Q: The target is a bacterial PTS EIIB type-4 domain-containing protein.

Target sequence: MSLVLARIDNRLIHGQVLEAWIPDTRANCIVVANNEVAAEDIRKRLMTASVPRGIQVLIESVEESAKFVASRDNETLRVLVLFASPADALRAYRLGLHFSKLNLGNLHRPEGAFQLGCTVTLDPEDIANLSELESCGVKIDLQCVPSDRKRSWRNAIKLK

Starting minibinder sequence: GRLPGETEAEYKERKIRRIYSFAEYEFADFAAMYRAMGRSEDDVADLARRLSAAVDELVREVQ

The two are predicted to dock like this:
């Protein structure tokens, strides 16, 4: 299998992933690497039902997601992996889910209503985790949708 | 899990409310995006049918 996108989006599977990133990457498999959703059957099943037929969905713990991607059991899969946070991305990376590029799409924990656009807010722990990934050779860029210009993740630090 | 002092009936009701609340959130999010991208109302109706089917299964399992 090939990893065609690794993206941080705290909304996980969101409409922009399905309608913009899936067509752009030609992904046929979405992996949600998230311990909380993987353990919550209601959310897992409803999130899966939101994805159109023809796209494989796996919602697993960070550890199981890393194991799945590392197995290389299916050569026809084009995988888009989603993380809710930099911490989860770093944990997956350390477990063998290697990526050379990381898309920082949305990182904000909104309370209540859904959000159509992208917002990136970084706390000190986020900065430490992204810096560690960068030190491993990962190129980290801000980009909400494929049509946006890529910007260095460090611009989110300066946008305070 | 069941909260301290919560009856079995109260627990089931809370789980059912959570199922509908999350399904409404998912539908609102994807429907708004579908319409913004010019998707047909047939596509929105298909999404509603898929979510409704999942809700029915989950609610049946709780009861």
């Amino acid at each position: 299998m090939s990893l065609v996108l690794a993206r941080i989006d705290n909304r996980l599977i969101h409409g922009q992933v399905l309608e913009a990133w899936i067509p752009d990457t030609r992904a046929n498999c979405i992996v949600v690497a998230n311990n909380e959703v993987a353990a919550e059957d209601i959310r897992k099943r409803l999130m899966t039902a939101s994805v159109p037929r023809g796209i494989q969905v796996l919602i697993e713990s960070v550890e199981e997601s890393a194991k799945f991607v590392a197995s290389r059991d299916n050569e026809t899969l084009r995988v888009l992996v989603l993380f809710a946070s930099p911490a989860d991305a770093l944990r997956a990376y350390r477990l063998g889910l290697h990526f050379s590029k990381l898309n920082l799409g949305n990182l904000h924990r909104p309370e209540g209503a859904f959000q159509l656009g992208c917002t990136v807010t970084l706390d000190p722990e986020d900065i430490a985790n992204l810096s560690e990934l960068e030190s491993c050779g990962v190129k980290i860029d801000l980009q909400c949708v494929p049509s946006d210009r890529k910007r260095s993740w460090r611009n989110a630090i300066k946008l305070k | 899990g069941r909260l301290p002092g919560e009856t079995e009936a109260e627990y089931k009701e809370r789980k059912i409310r959570r199922i509908y609340s999350f399904a409404e959130y998912e539908f609102a999010d994807f429907a708004a995006m579908y319409r913004a991208m010019g998707r047909s109302e047939d596509d929105v109706a298909d999404l509603a049918r898929r979510l409704s089917a999942a809700v029915d299964e989950l609610v049946r399992e709780v009861q």

A: All structures and binding effects here are computed rather than measured, so they may be mistaken.

Q: The first trial is Leu58→Trp, in the binder's second helix, where leucine rests against the target's Ile42, Arg45 and Leu46. What is the expected effect on binding?

A: It is expected to diminish binding greatly. No reliable bound arrangement emerges, probably because tryptophan is too bulky for the space leucine fills.

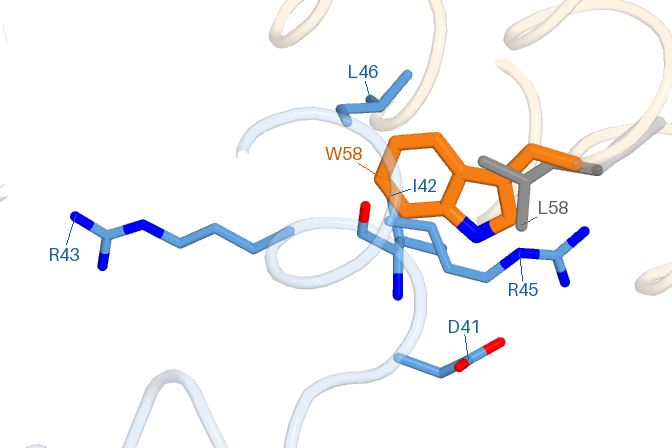
Leu58→Trp laid onto the parent's pose near target Ile42, Arg45 and Leu46, with the old side chain gray, the new one orange and target residues blue. The close-ups each come from a single predicted structure, whose polar contacts are dashed; the text goes by what most predictions agree on, which may be fewer bonds.

Q: Ala23, in the first helix, touches target Leu46. Does Ala23→Ile bring stronger binding than the parent sequence has?

A: No, predicted binding weakens. Isoleucine keeps no steady contact with the target, which suggests that its branched side chain fits poorly where a methyl group sits.

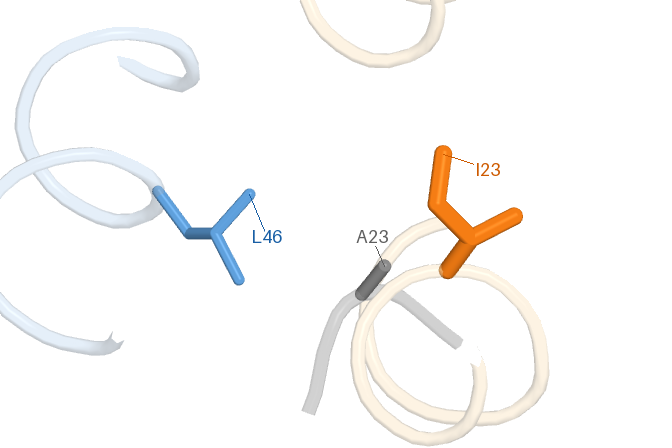
Ala23→Ile beside target Leu46.

Q: Leu51, in the second helix, meets target Ala49. What does Leu51→Thr do to the strength of the complex?

A: It is predicted to weaken it, and the binder's placement becomes uncertain. The shorter, more polar threonine may supply too little nonpolar surface.

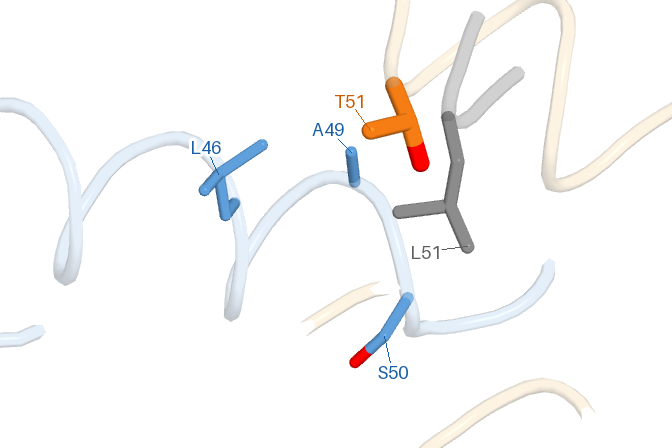
Leu51→Thr near target Leu46, Ala49 and Ser50.

Q: Back to the alanine against target Leu46. Briefly: Ala23→Trp and binding?

A: It severely impairs modelled binding, leaving no dependable pose. Together with the isoleucine result, this points to very little room at position 23.

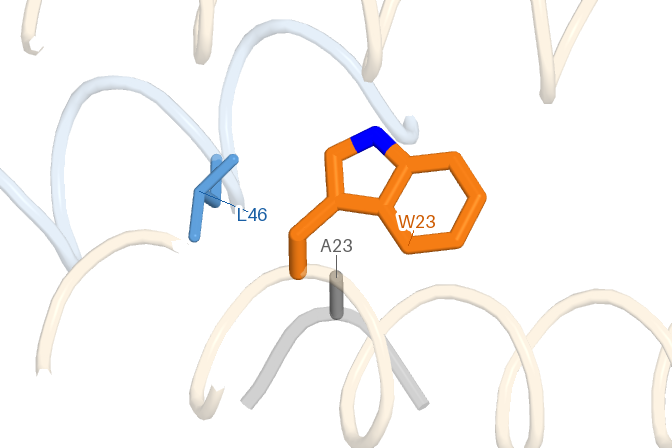
Ala23→Trp beside target Leu46.

Q: Phe22, in the first helix, lies against target Arg43 and Leu46. Does Phe22→Gly improve recognition of the target?

A: No, predicted recognition is far worse, and the binder cannot be placed with confidence. Glycine removes the ring's packing surface and may also loosen the helix.

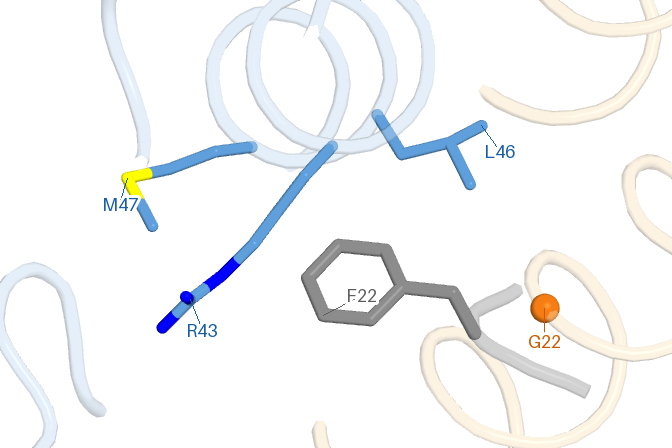
Phe22→Gly near target Arg43, Leu46 and Met47.

Q: Glu57, in the second helix, forms a salt bridge with target Arg45. What is expected of Glu57→Asp?

A: Essentially no effect is expected, so the parent sequence stays. The shorter aspartate hardly reaches Arg45, suggesting that this bridge contributes little.

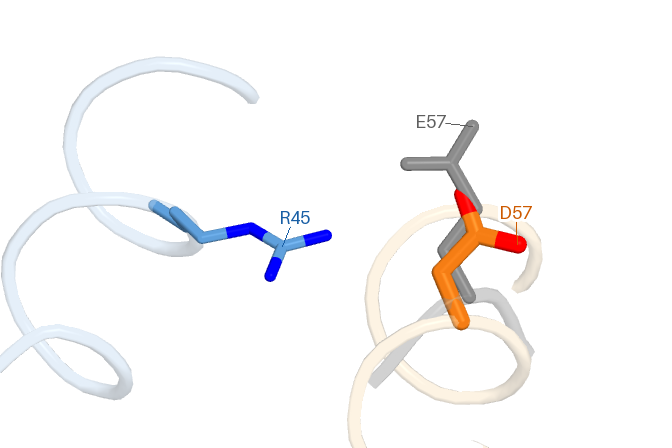
Glu57→Asp beside target Arg45.

Q: Does Ala23→Phe + Leu51→Ile, at the contacts with target Leu46 and Ala49 respectively, give stronger binding?

A: No, computed binding weakens sharply, with no settled pose. Crowding at position 23 would fit the earlier trials, but either substitution could contribute.

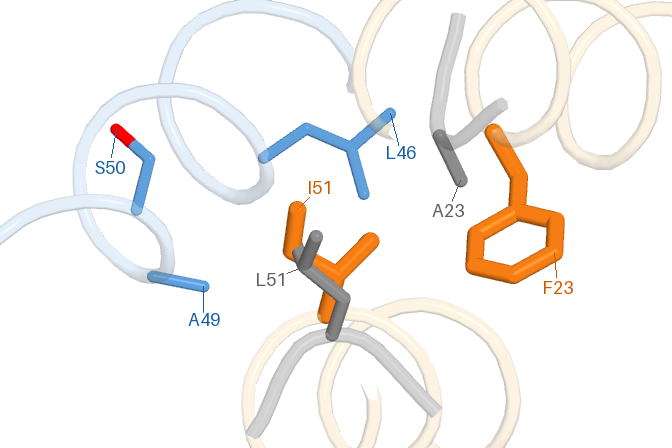
Ala23→Phe + Leu51→Ile near target Leu46, Ala49 and Ser50.

Q: Lys15, in the first helix, only grazes target Ile42. What does Lys15→Leu do to the complex?

A: It is predicted to strengthen it, and joins the parent sequence. Leucine also just grazes Ile42, so the contacts do not explain the gain.

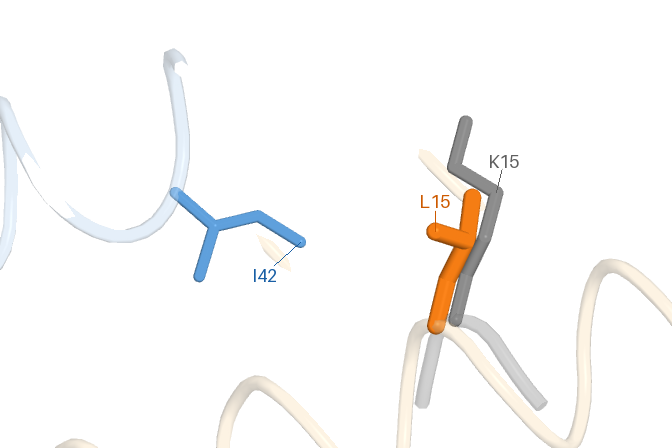
Lys15→Leu beside target Ile42.

Q: Binder Arg18 and loop residue Arg39 form salt bridges with target Glu40 and Glu19 respectively. Binder Phe30 covers target Ile13, His14, Gly15, Leu18 and Ser50. Briefly: Arg18→Gly + Phe30→Met + Arg39→Lys and binding?

A: The set greatly impairs predicted binding and leaves the pose unresolved. Losing a salt bridge while putting glycine into the first helix may be costly, though no single substitution can be blamed.

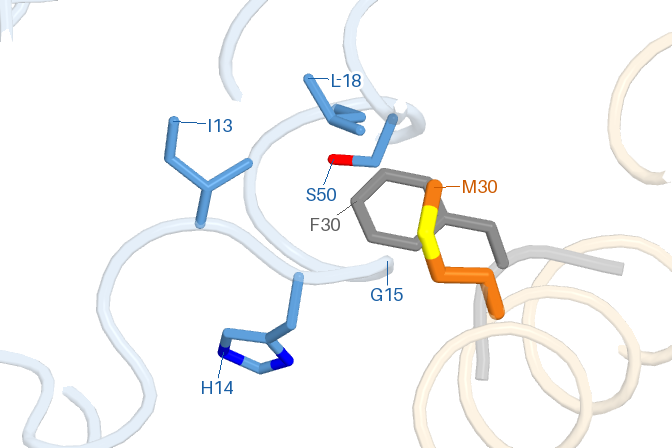
Phe30→Met near target Ile13, His14, Gly15, Leu18 and Ser50.

Q: Glu26, in the first helix, lightly brushes target Ile13, Leu46 and Ser50. Does Glu26→Leu improve recognition?

A: Yes, modelled recognition improves, and the substitution is kept. Leucine settles against target Leu46 and Met47, while binder Arg18 gains contact with target Ile42, and binder Phe22 with Met47. This nonpolar patch probably suits a hydrocarbon better than a carboxylate, which is costly to shield from water.

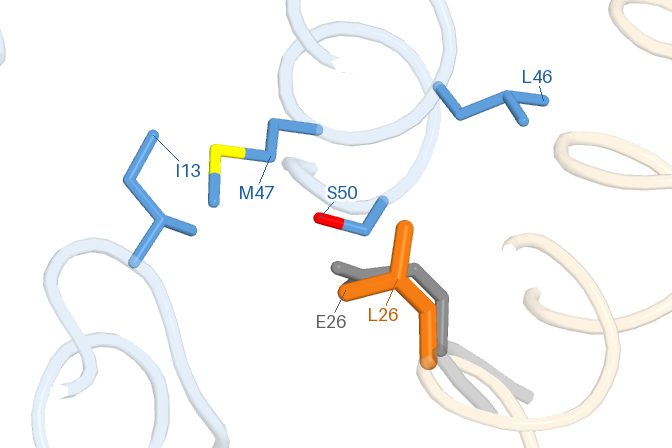
Glu26→Leu among target Ile13, Leu46, Met47 and Ser50.

Q: In the first helix, Phe30 still covers target Ile13, His14, Gly15, Leu18 and Ser50, and Tyr34 leans on target Glu19. What is the expected effect of Phe30→Gly + Tyr34→Phe?

A: The pair is expected to enhance binding, and both carry forward. Gly30 scarcely touches target Gly15, while Phe34 keeps the Glu19 contact. The contacts offer no clear reason for the gain, but the ring at position 30 appears dispensable here.

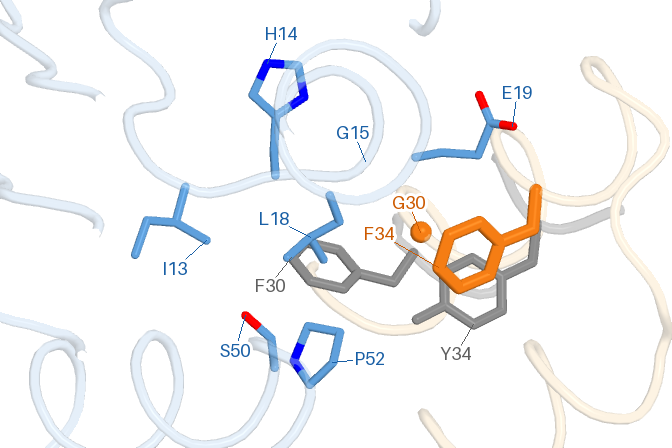
Phe30→Gly + Tyr34→Phe near target His14, Gly15, Leu18, Glu19 and Ser50.

Q: Binder Ala32 skims target Leu116, binder Met33 contacts target Gly15, Gln16, Glu19 and Leu116, and binder Leu47 meets target Ser50. Does Ala32→Leu + Met33→Ile + Leu47→Phe bring stronger binding?

A: No, predicted binding weakens. Leu32 reaches target Phe114, Gln115 and Leu116, Ile33 keeps methionine's partners, and Phe47 adds target Leu18. However, binder Arg50 loses its hydrogen bond to the backbone of target Val51. The added bulk may shift the fit enough to outweigh the extra contact.

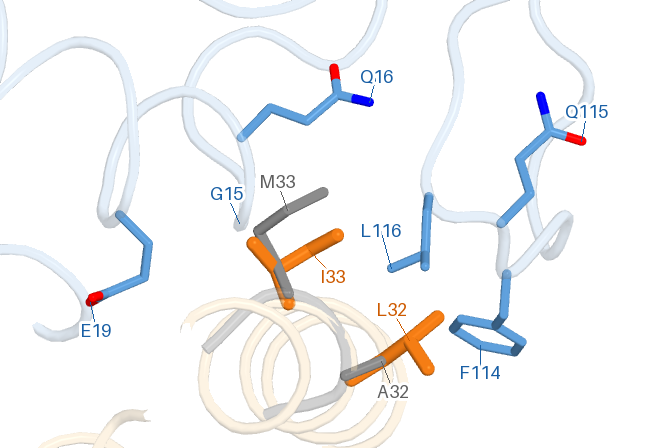
Ala32→Leu + Met33→Ile near target Gly15, Gln16, Glu19, Phe114 and Leu116.

Q: Asp43, in the second helix, has no steady target contact. What does Asp43→His do to the complex?

A: Nothing notable is predicted, and it is not kept. Histidine only brushes target Glu19, so the position seems peripheral.

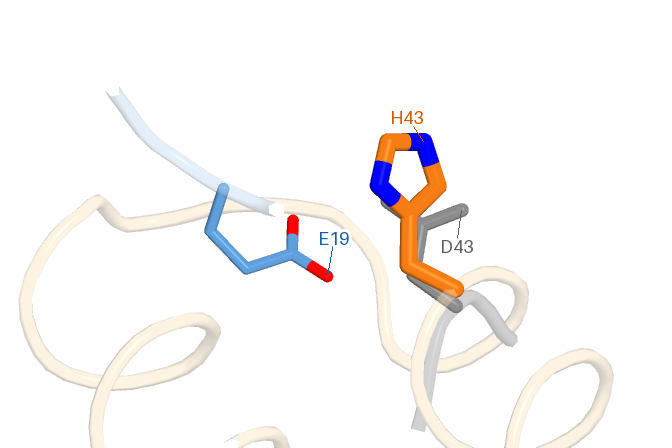
Asp43→His near target Glu19.

Q: The binder's loop residue Arg2 and first-helix Ala36 lack steady target contacts, while its Phe34 rests on target Glu19. Briefly: Arg2→Met + Phe34→Met + Ala36→Lys and binding?

A: Computed binding improves, and all three enter the parent sequence. Met2 makes no steady contact, Met34 stays against Glu19, and Lys36 skims target Leu116. Binder Asp46 gains a salt bridge with target Arg53, although binder Arg50 also brings a like charge near it. That bridge may help, but the credit cannot be assigned to one substitution.

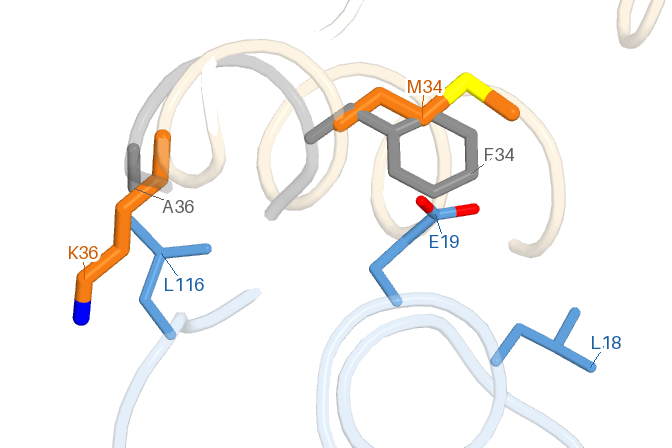
Phe34→Met + Ala36→Lys near target Leu18, Glu19 and Leu116.

Q: Ala28, in the first helix, hardly touches target Phe114. Does Ala28→Val improve recognition?

A: No, predicted recognition is about the same, so alanine stays. Valine sits against Phe114 and binder Tyr25 gains contact with target Arg11, but packing at this edge seems to add little.

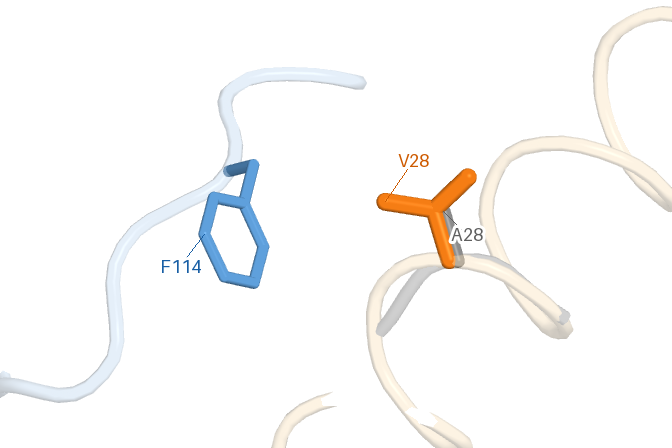
Ala28→Val beside target Phe114.

Q: Binder Leu15 grazes target Ile42, and Ala54, in the second helix, grazes target Arg45, Leu46 and Ala49. What is expected of Leu15→Glu + Ala54→Ile?

A: No appreciable effect is expected, and neither is kept. Glu15 remains at the fringe of Ile42, while Ile54 presses against all three of its neighbors. Both substitutions may be neutral, or their effects may cancel.

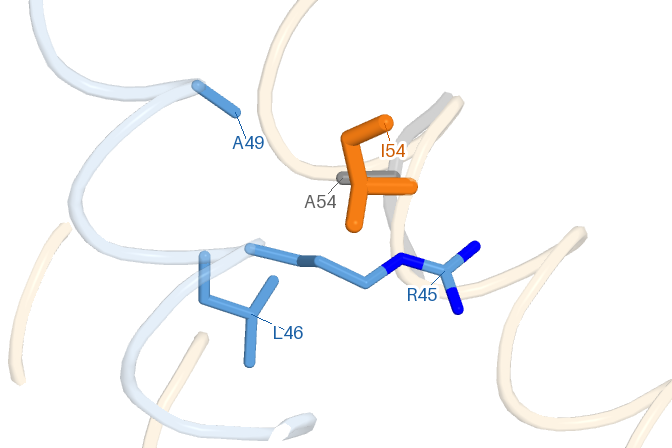
Ala54→Ile near target Arg45, Leu46 and Ala49.

Q: Binder Gly30 makes only slight contact with target Gly15. Does Gly30→Gln bring stronger binding?

A: No, predicted binding roughly matches the parent sequence, which stays. Glutamine contacts target His14 and Leu18 and hydrogen-bonds to Ser50, but binder Leu51 loses contact with target Ala49, possibly offsetting those gains.

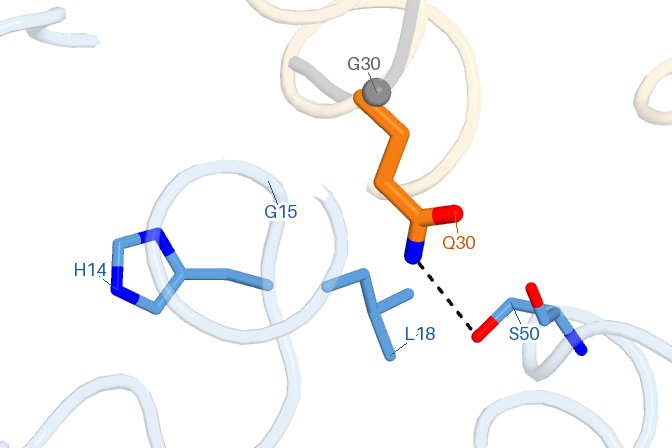
Gly30→Gln near target His14, Gly15, Leu18 and Ser50.

Q: Which design comes out best overall?

A: The one carrying Arg2→Met + Lys15→Leu + Glu26→Leu + Phe30→Gly + Tyr34→Met + Ala36→Lys. It is predicted to bind far better than the start, with a confidently modelled interface.

Final sequence: GMLPGETEAEYKERLIRRIYSFAEYLFADGAAMMRKMGRSEDDVADLARRLSAAVDELVREVQ

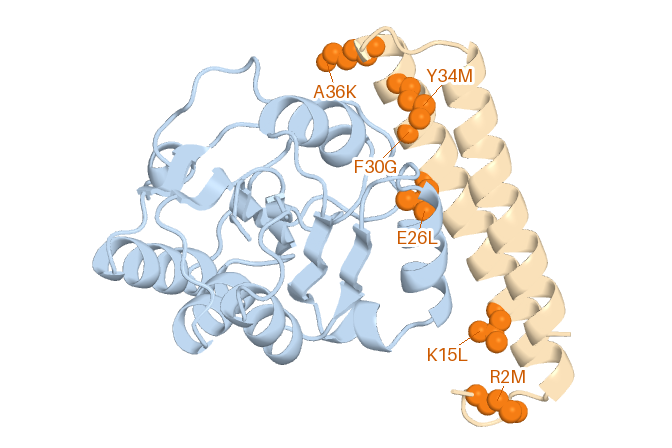
The whole final complex, with the target pale blue, the binder pale orange and side chains that differ from the start as orange spheres.

Q: What does this target want from a binder?

A: The predictions favor closely fitted nonpolar side chains against the target helix bearing Ile42, Leu46, Met47 and Ala49. On the binder, that means an aromatic Phe22, a small Ala23 and leucines at 26, 51 and 58. A second patch sets binder Met33, Met34 and Met37 around target Glu19.

Salt bridges border these patches, linking binder Arg18, Arg39 and Asp46 to target Glu40, Glu19 and Arg53 respectively, though none is tested alone. Binder Arg50 hydrogen-bonds to the target backbone from Ala49 to Val51, and binder position 57 accepts either acidic residue.

The predictions disfavor bulk at binder position 23, tryptophan at 58, glycine at 22, threonine at 51 and glutamate at 26. Extra contact alone, as at 28 or 30, brings no expected gain.